# Reading a nanobody interface on a SnoaL-like domain, one mutation at a time

How does a small antibody domain hold a surface where charges of both signs sit among greasy side chains? That is the problem posed by this site on a SnoaL-like domain-containing protein. A helix runs along it, a strand lies beside it, and a short loop completes it. Acids, bases, small polar groups and hydrophobic side chains all come within reach, so a binder has to match each one without crowding the next. The binder here is a nanobody, which meets its target mainly through three loops, CDR1, CDR2 and CDR3. No laboratory measurement supports what follows: the structures and the outcomes are all computed, and whether any of these designs truly binds is unknown.

Target sequence: MDIRALATEMDSIVAQGAIVEAVEKYFAENANTSDYNQVTTAGKAQMVEKMRGFADAIAKVNGIELHRTIVDGNVSASEFTFDFLMKDDSKVYWHEIIRRIWNDEGQVIHEEYFNA

Starting nanobody sequence: QVQLQESGGGLVQAGGSLRLSCAASGRTDSIVSVGWFRQAPGKEREFVAAILWRSGRTYDADSVKGRFAISRDNAKNTVYLQMNSLKPEDTAVYYCAATTTTEEDGEVLWKQYWGQGTQVTVSS

A model of the two together, with the target as the first chain:
């Protein structure tokens, strides 16, 4: 199992804008996501629902920039800038690190989001 | 660096088919994925389909699922978009984009390269 290859594949799909598809492909069924140590989704199904709702709310993709990926053992860290205009005219500008924990089956079991 | 050249666009009747090609050259061993995107006049660029370079796994936008199929010819470093059952709403400039990596000091660094685009016009 090559965590570096899996993390880079997942990051490339996110960078292409396929954010729901990335979760559907790579998350374990019990995977959690968390913002600043506060769990925001519990389980793959909840994250898929959240991401689908988020994707549907985008009016314009100004950019998805993937800067770098670092992998150490079963942990990866991916640096993104997401720049969206939302349908309600609000702006999303997220320069963030997404830290992922991978299981022995090559699936993400946890994502933690760190703001720049 | 990676260079991308699209071809295969043109004028086609509704219900017809076209196959677009995206030929990659240069440092093609750095490619992680190739995607197809389209932009109709006055609209935002939208994702159509993507393929992982190594595994060949594909991802399709809902708007084209069942009608379009992305594929790759490994021997030729070429990605295809087979477009079937074309509708006037599919009229757009189609672009391919390669997401690539290099490794420096133990970090994976990313860059994306775009083709120049090819026009697809679907007449009613």
């Amino acid at each position: 199992m090559d965590i570096r290859a899996l993390a880079t594949e997942m990051d490339s799909i996110v960078a292409q804008g396929a954010i729901v598809e990335a979760v559907e492909k790579y998350f374990a069924e019990n995977a959690n996501t968390s913002d600043y140590n506060q769990v925001t989704t519990a389980g793959k199904a909840q994250m898929v629902e959240k991401m689908r709702g988020f994707a549907d709310a985008i009016a314009k993709v100004n950019g998805i920039e993937l800067h770098r990926t670092i992998v150490d053992g079963n942990v990866s860290a991916s640096e993104f800038t997401f720049d969206f205009l939302m349908k309600d005219d609000s702006k999303v500008y997220w320069h963030e690190i997404i830290r992922r924990i991978w299981n022995d089956e090559g699936q993400v079991i946890h994502e933690e989001y760190f703001n720049a | 660096q990676v260079q991308l050249q699209e071809s295969g666009g043109g004028l086609v009747q509704a219900g017809g088919s076209l196959r677009l090609s995206c030929a990659a050259s240069g440092r093609t061993d750095s490619i992680v994925s190739v995607g197809w995107f389209r932009q109709a006049p006055g609209k935002e660029r939208e994702f159509v389909a993507a393929i992982l370079w190594r595994s060949g796994r594909t991802y399709d936008a809902d708007s084209v699922k069942g009608r379009f199929a992305i594929s790759r010819d490994n021997a030729k470093n070429t990605v295809y978009l087979q477009m079937n059952s074309l509708k006037p709403e599919d009229t757009a400039v189609y672009y391919c984009a390669a997401t690539t990596t290099t490794e420096e000091d133990g970090e994976v660094l990313w860059k994306q390269y775009w083709g120049q685009g090819t026009q697809v016009t679907v007449s009613s």

Residues are counted straight along each chain, not by an antibody numbering scheme. On the target, the helical stretch from Arg4 to Gln16 forms the centre of the site, with Glu21, Lys25 and Tyr26 further along in helix and Ile64 to Ile70 in strand. In the starting model, the binder's CDR1 residue Ser33 hydrogen-bonds to target Ser12 and Gln16. Its CDR3 acids Glu103 and Glu107 form salt bridges with target Arg4 and Arg68, and CDR3 Trp110 lies over a mixed patch that includes Thr8, Asp11 and Leu66. Each candidate below is compared with the working design, the best found up to that point.

1. What happens if a charge leaves CDR2 while a polar residue in CDR3 turns greasy, as in R57T + T99I? The candidate is predicted to bind better, and it becomes the working design. Binder Arg57 had been resting against target Lys25, positive beside positive; Thr57 scarcely reaches that lysine. Binder Thr99 had touched Ser12 and hydrogen-bonded to Gln16, whereas Ile99 gives up the hydrogen bond and packs against both. Relief of the charge repulsion may help, but the two mutations arrive together and their shares cannot be separated.

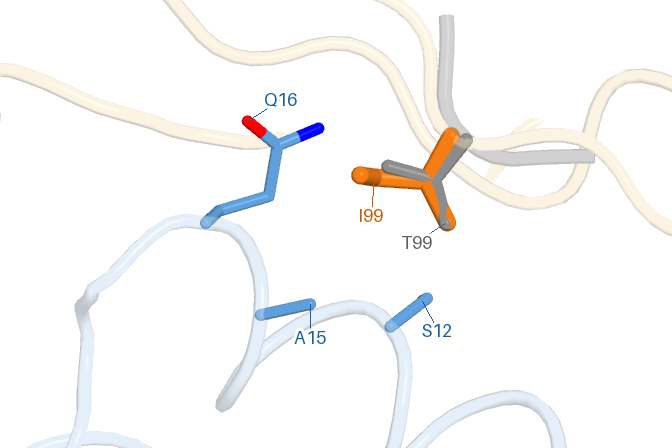
Close-up of T99I, with the old side chain in gray, the new one in orange and target residues Ser12, Ala15 and Gln16 in blue. Dashes in these pictures mark polar contacts in a single prediction; the discussion ignores those that don't recur across predictions.

2. Can CDR1 Ser33 take one extra methyl group, keeping its hydroxyl, through S33T? This candidate is predicted to bind far worse, so the working design stands. Ser33 hydrogen-bonds to target Ser12 and Gln16; for Thr33 the model gives no placement that can be trusted, so no new contacts can be read. The added bulk is a possible cause, since the hydroxyl itself is kept.

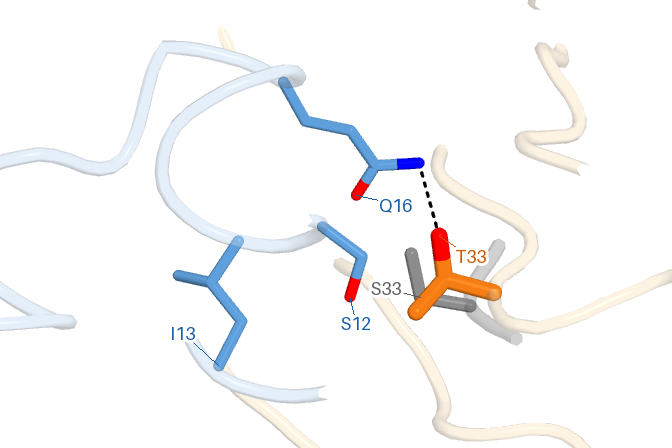
Close-up of S33T beside target residues Ser12, Ile13 and Gln16.

3. What if an aromatic residue leaves CDR2 and another enters CDR3, with Y59L + E107W? Predicted binding is far worse, and the pair is set aside. Leu59 still packs on target Ile13, Glu21 and Lys25, but the hydrogen bond from Tyr59 to Tyr26 is gone. Trp107 packs on Arg68 and Ile70, yet it cannot replace the salt bridge that Glu107 made with Arg68. The backbone hydrogen bond from binder Ala97 to Gln16 disappears too. Losing a negative charge opposite an arginine is a likely cost, although the result belongs to the pair.

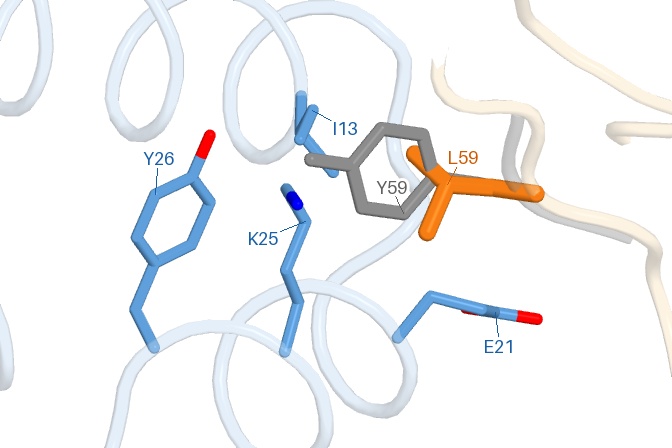
Close-up of Y59L beside target residues Ile13, Glu21, Lys25 and Tyr26.

4. Does S33T fare differently when a CDR3 acid becomes a base, in S33T + E103R? The combination is predicted to bind far worse than the working design, which is kept. Before the change, Ser33 bonds to Ser12 and Gln16, and Glu103 pairs with target Arg4. Afterwards neither new side chain has a reliable modelled position. Arg103 would bring positive charge towards a positive residue, which is a plausible penalty, but S33T alone already did as badly on this same background, so E103R cannot be judged separately.

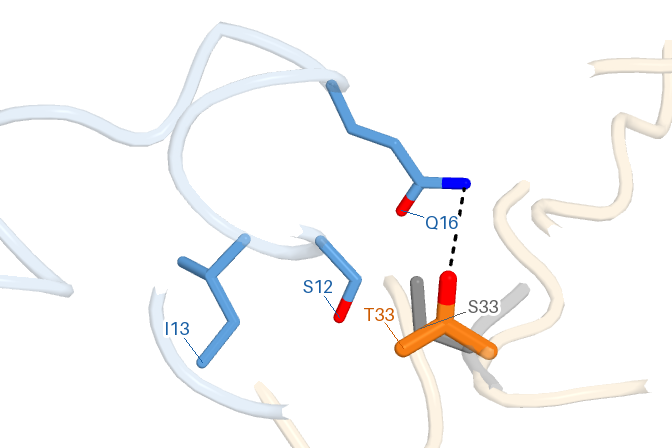
Close-up of S33T, from the candidate that also carries E103R, beside target residues Ser12, Ile13 and Gln16.

5. Near the end of CDR3, what does a longer, positively charged side chain do in Q112R? The candidate is predicted to bind better and is carried forward. Gln112 had made only slight contact with target Ala15 and Gln16. The side chain of Arg112 hydrogen-bonds to the backbone of Ala15 and of Ile64, linking the helix to the strand. The greater reach of arginine probably accounts for the gain, and because the mutation stands alone, the gain is its own.

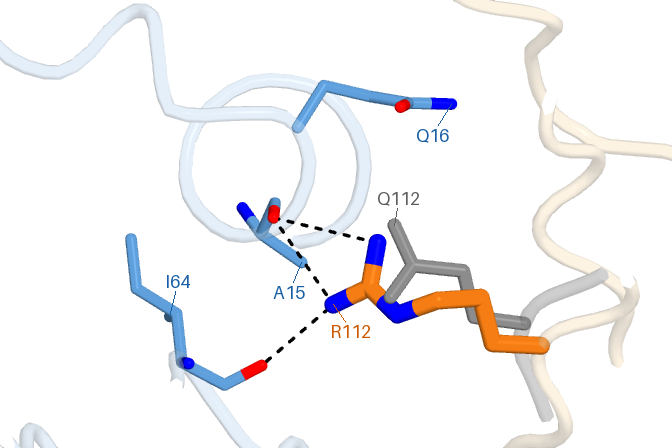
Close-up of Q112R beside target residues Ala15, Gln16 and Ile64.

6. Suppose CDR1 gains a slightly larger hydrophobic residue while CDR2 swaps a hydrophobic one for an acid: V34L + L52D? The prediction is far worse binding, and neither mutation is kept. Position 34 only grazes Gln16 before and after. Leu52 had packed on target Glu9 and Ile13; Asp52 loses Ile13 and sits near Glu9, negative beside negative. New hydrogen bonds from Ser55 to Glu9 and from Thr57 to Lys25 do not rescue the candidate, which also loses those from Ser33 to Ser12 and from Ala97 to Gln16. Charge repulsion at Glu9 is a reasonable suspect, with V34L's part unresolved.

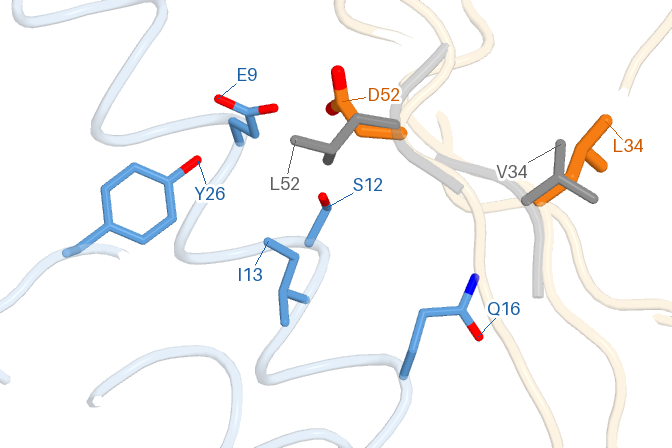
Close-up of L52D and V34L beside target residues Glu9, Ser12, Ile13, Gln16 and Tyr26.

7. How much does the size of a CDR3 valine matter, if it is trimmed while CDR2 Thr57 becomes greasy, in T57I + V108A? The candidate is predicted to bind worse, and the working design remains. Position 57 barely meets Lys25 either way. Val108 had packed on target Thr8 and Thr69 and paired backbone to backbone with Thr69; Ala108 loses all of this and only brushes His67 and Arg68. Nearby, the salt bridge from Glu103 to Arg4 is also lost. Alanine's smaller side chain may hold this part of the loop less well, though T57I is not ruled out as a contributor.

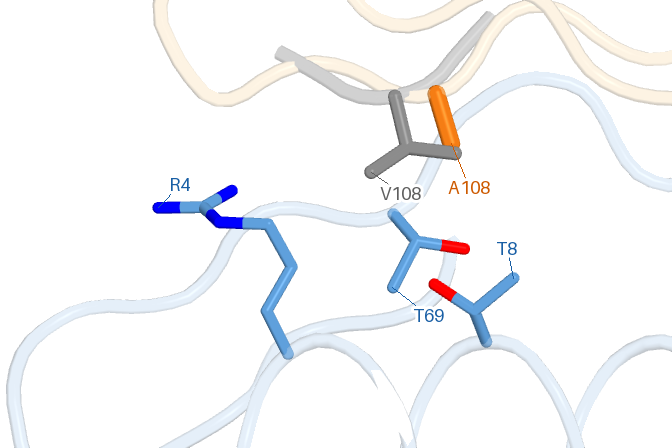
Close-up of V108A beside target residues Arg4, Thr8 and Thr69.

8. Valine and threonine are nearly the same size, so what does polarity alone do at CDR1 position 32, in V32T? Binding is predicted to be far worse, and valine stays. Val32 packs on target Glu9 and Ser12; Thr32 packs on Thr8 and Ser12 instead, while Val108 picks up contact with Arg4. With size almost constant, the cost of placing a hydroxyl where a greasy surface had been is the likelier explanation, though the contact changes look modest for so large a drop.

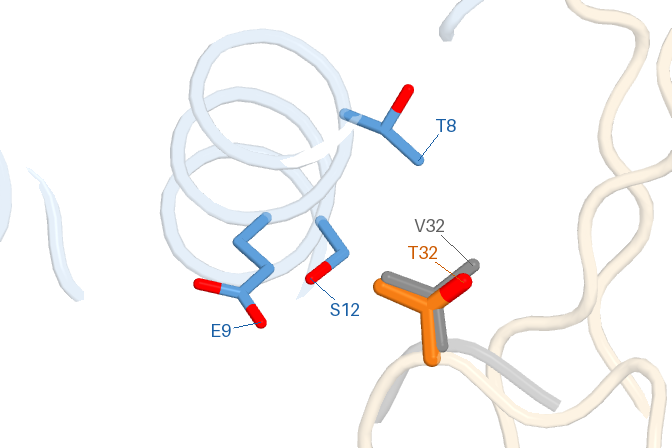
Close-up of V32T beside target residues Thr8, Glu9 and Ser12.

9. Can a smaller, more polar ring stand in for a CDR2 tyrosine, as Y59H proposes? It is predicted to bind worse, so Tyr59 is retained. Tyrosine packs on target Ile13, Glu21 and Lys25, and histidine keeps the first two but not the lysine. A new contact between Val108 and Arg4 does not make up the difference. The shorter reach of histidine fits the loss.

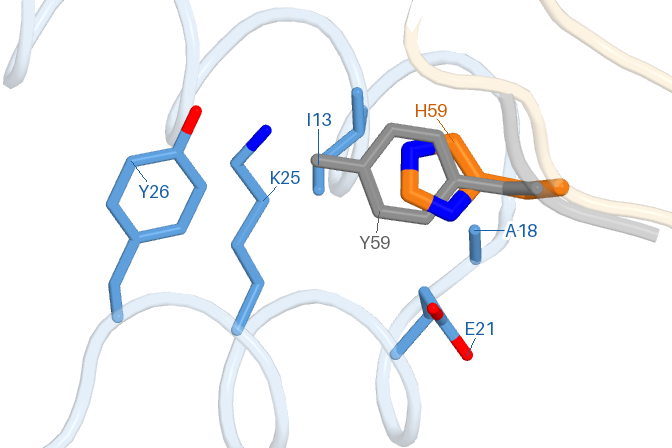
Close-up of Y59H beside target residues Ile13, Ala18, Glu21, Lys25 and Tyr26.

10. What if CDR1 Ser33 is replaced by the largest side chain of all, in S33W? The candidate is predicted to bind far worse, and the working design is unchanged. Serine's hydrogen bonds to Ser12 and Gln16 are the contacts at stake, and the model offers no dependable position for Trp33. Sheer size is the simplest explanation, but without a trustworthy pose it remains a guess.

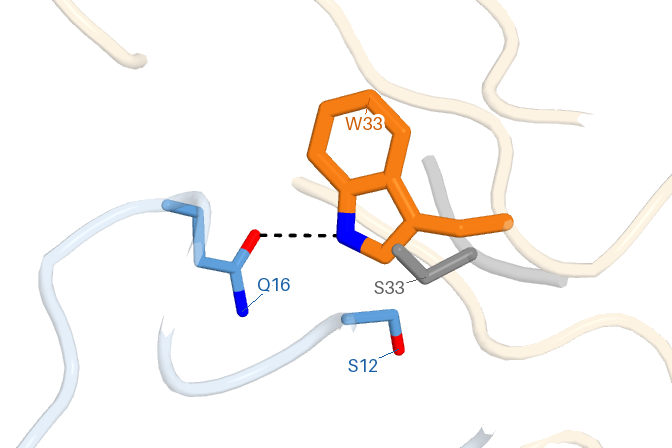
Close-up of S33W beside target residues Ser12 and Gln16.

11. Now that Arg112 is in place, does S33T behave as it did before? It is again predicted to bind worse, though this time the drop is plain rather than large, and serine stays. Here Thr33 can be placed: it keeps the hydrogen bonds to target Ser12 and Gln16 and adds packing on Ser12. The contacts therefore do not explain the loss. A slight crowding by the extra methyl would fit, but the model does not show it directly.

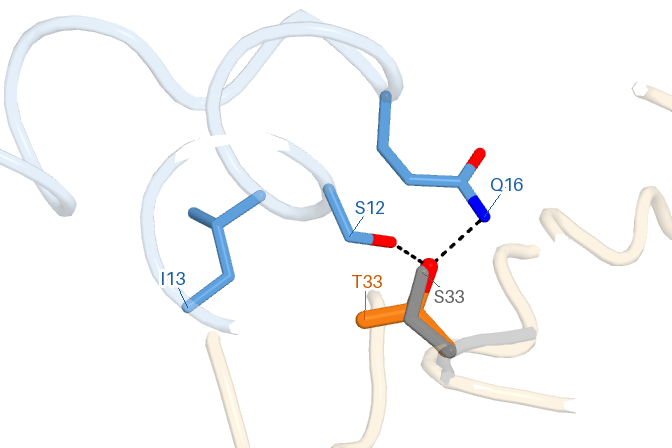
Close-up of S33T, on the background that carries Arg112, beside target residues Ser12, Ile13 and Gln16.

12. Gly35 in CDR1 has no side chain, so what does a small polar one bring in G35S? The result is predicted to be far worse binding, and glycine is kept. Gly35 only skims target Gln16, while Ser35 hydrogen-bonds to it. In exchange, Ala50 no longer packs on Gln16 and the backbone of Ala97 no longer hydrogen-bonds to it. Even a small side chain may take room that those neighbours need.

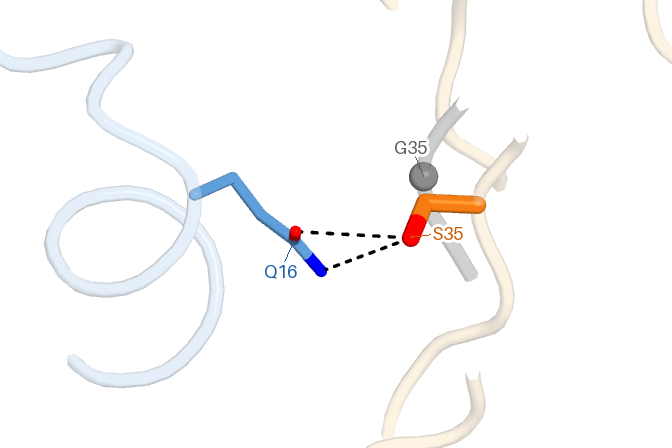
Close-up of G35S beside target residue Gln16.

13. Next door, what does a long charged side chain do in place of a compact hydrophobic one, in V34R? This candidate is predicted to bind far worse and goes no further. Both Val34 and Arg34 make only marginal contact with Gln16, and the one recorded loss is the backbone hydrogen bond from Ala97 to that residue. This seems too little to explain the size of the fall; a bulky charge may disturb the binder itself, which the contacts cannot confirm.

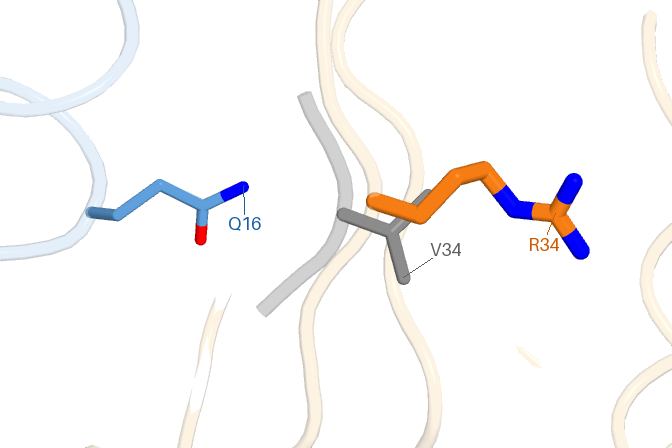
Close-up of V34R beside target residue Gln16.

14. If CDR2 Leu52 sits against a hydrophobic residue, is a larger hydrophobic side chain an advantage, as L52F would test? The candidate is predicted to bind far worse, and leucine holds its place. Phe52 keeps Leu52's packing on target Glu9 and Ile13 and adds Ser12. Around it, however, Val32 loses Glu9, Arg54 loses its salt bridge with Glu9, and Ala97 loses its backbone hydrogen bond to Gln16. The bigger ring probably displaces its neighbours.

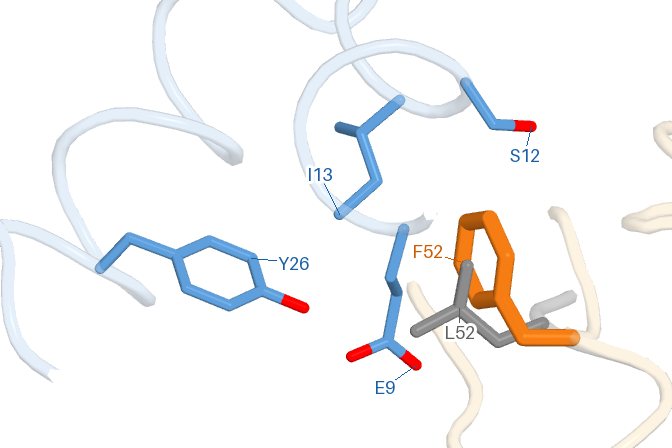
Close-up of L52F beside target residues Glu9, Ser12, Ile13 and Tyr26.

15. Could a large ring at position 35 be accommodated if a CDR3 alanine shrinks, in G35F + A97G? Predicted binding is worse, and the working design stands. Phe35 packs on target Gln16, and Arg112 gains a hydrogen bond to the same residue. Against that, Gly97 has no lasting contact where Ala97's backbone had bonded to Gln16, Ser33 loses its bond to Gln16, and Ile99 no longer packs on Ala15. Crowding around Gln16 is a fair inference, with the two mutations inseparable.

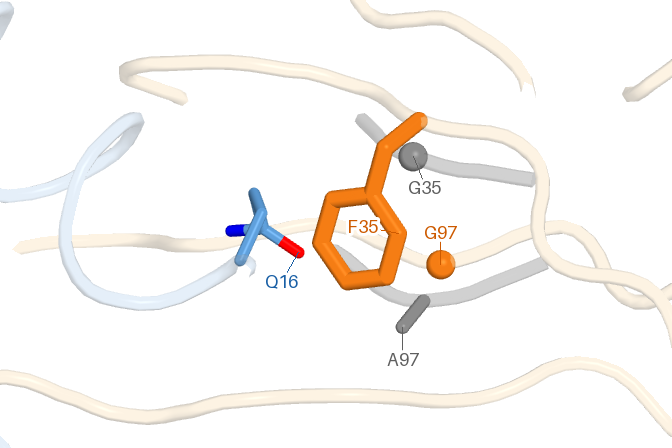
Close-up of G35F and A97G beside target residue Gln16.

16. And if position 35 receives a long, flexible base while CDR2 gains an acid, in G35K + T57D? The pair is predicted to bind worse and is not adopted. Lys35 both packs on and hydrogen-bonds to target Gln16, and Tyr59 gains a hydrogen bond to Glu21. Yet Asp57 lies near that same Glu21, like charge near like, while Val32 loses Glu9 and Ser12 and Ser33 loses its bond to Ser12. The repulsion may contribute, but the mutations are not tested apart.

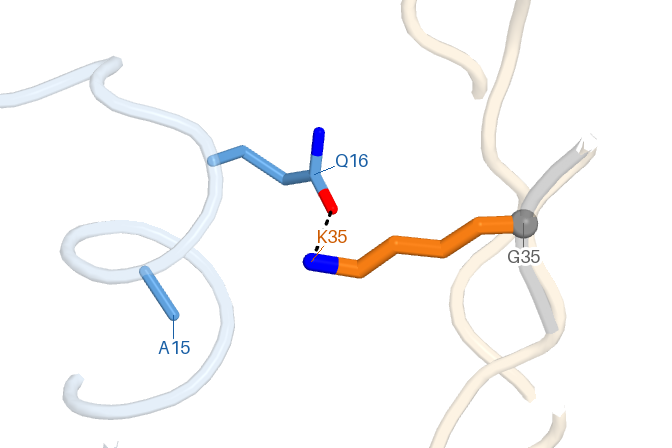
Close-up of G35K, with the old binder laid onto the new pose, beside target residues Ala15 and Gln16.

17. Does the broad patch under CDR3 Trp110 need tryptophan, or will a smaller aromatic ring do, as in W110F? The candidate is predicted to bind better, and it becomes the working design. Phe110 still packs on target Thr8, Asp11, Leu66, Arg68 and Thr69. It gives up Ser12 and the hydrogen bond to Thr69, but its backbone now pairs with that of His67. Val108 gains Arg4, while Gly106 loses its backbone hydrogen bond there. A smaller ring may let the loop settle closer to the strand.

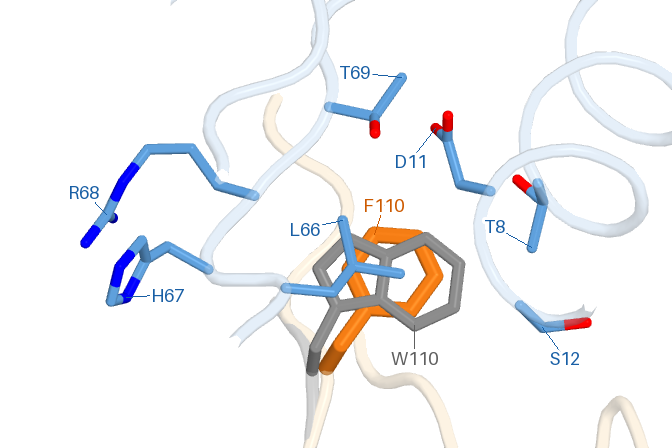
Close-up of W110F beside target residues Thr8, Asp11, Ser12, Leu66, His67, Arg68 and Thr69.

The best design overall is therefore the one carrying R57T + T99I + Q112R + W110F, predicted to bind far better than the start.

Final nanobody sequence: QVQLQESGGGLVQAGGSLRLSCAASGRTDSIVSVGWFRQAPGKEREFVAAILWRSGTTYDADSVKGRFAISRDNAKNTVYLQMNSLKPEDTAVYYCAAITTTEEDGEVLFKRYWGQGTQVTVSS

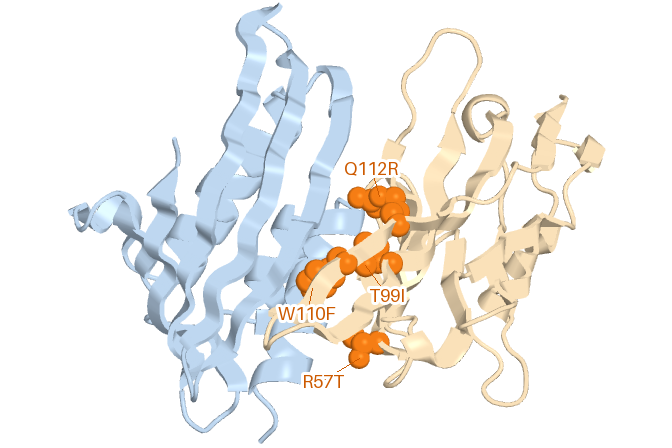
The whole final complex, target in pale blue and binder in pale orange, with the side chains that differ from the start shown as orange spheres.

What, then, does this target want from a binder? Around target Ser12 and Gln16, the predictions favor compactness: serine at binder position 33, where threonine and tryptophan both fare worse, and glycine at 35, where serine alone is costly and larger residues fail in combination. Valine suits 32 better than threonine, and 34 better than arginine. In CDR2, leucine at 52 fits Ile13 and Glu9 better than phenylalanine, and an acid there looks unwise, though it was tried only alongside V34L. Tyrosine at 59 is preferred to histidine for its reach to Lys25.

In CDR3, arginine at 112 earns its place by reaching the backbone of Ala15 and Ile64, and phenylalanine at 110 covers the mixed patch better than tryptophan. Isoleucine at 99 and an uncharged threonine at 57 are favored as a pair. Glutamates at 103 and 107 match target Arg4 and Arg68, and valine at 108 supports the strand contact; their replacements all did worse, but always in company, so that advice is more tentative. The predictions warn against like charges facing each other and against added bulk near Gln16, even when it brings a new contact. Several losing candidates gained a hydrogen bond or more packing while their neighbours lost contacts, so a mutation here is best judged by the whole interface around it.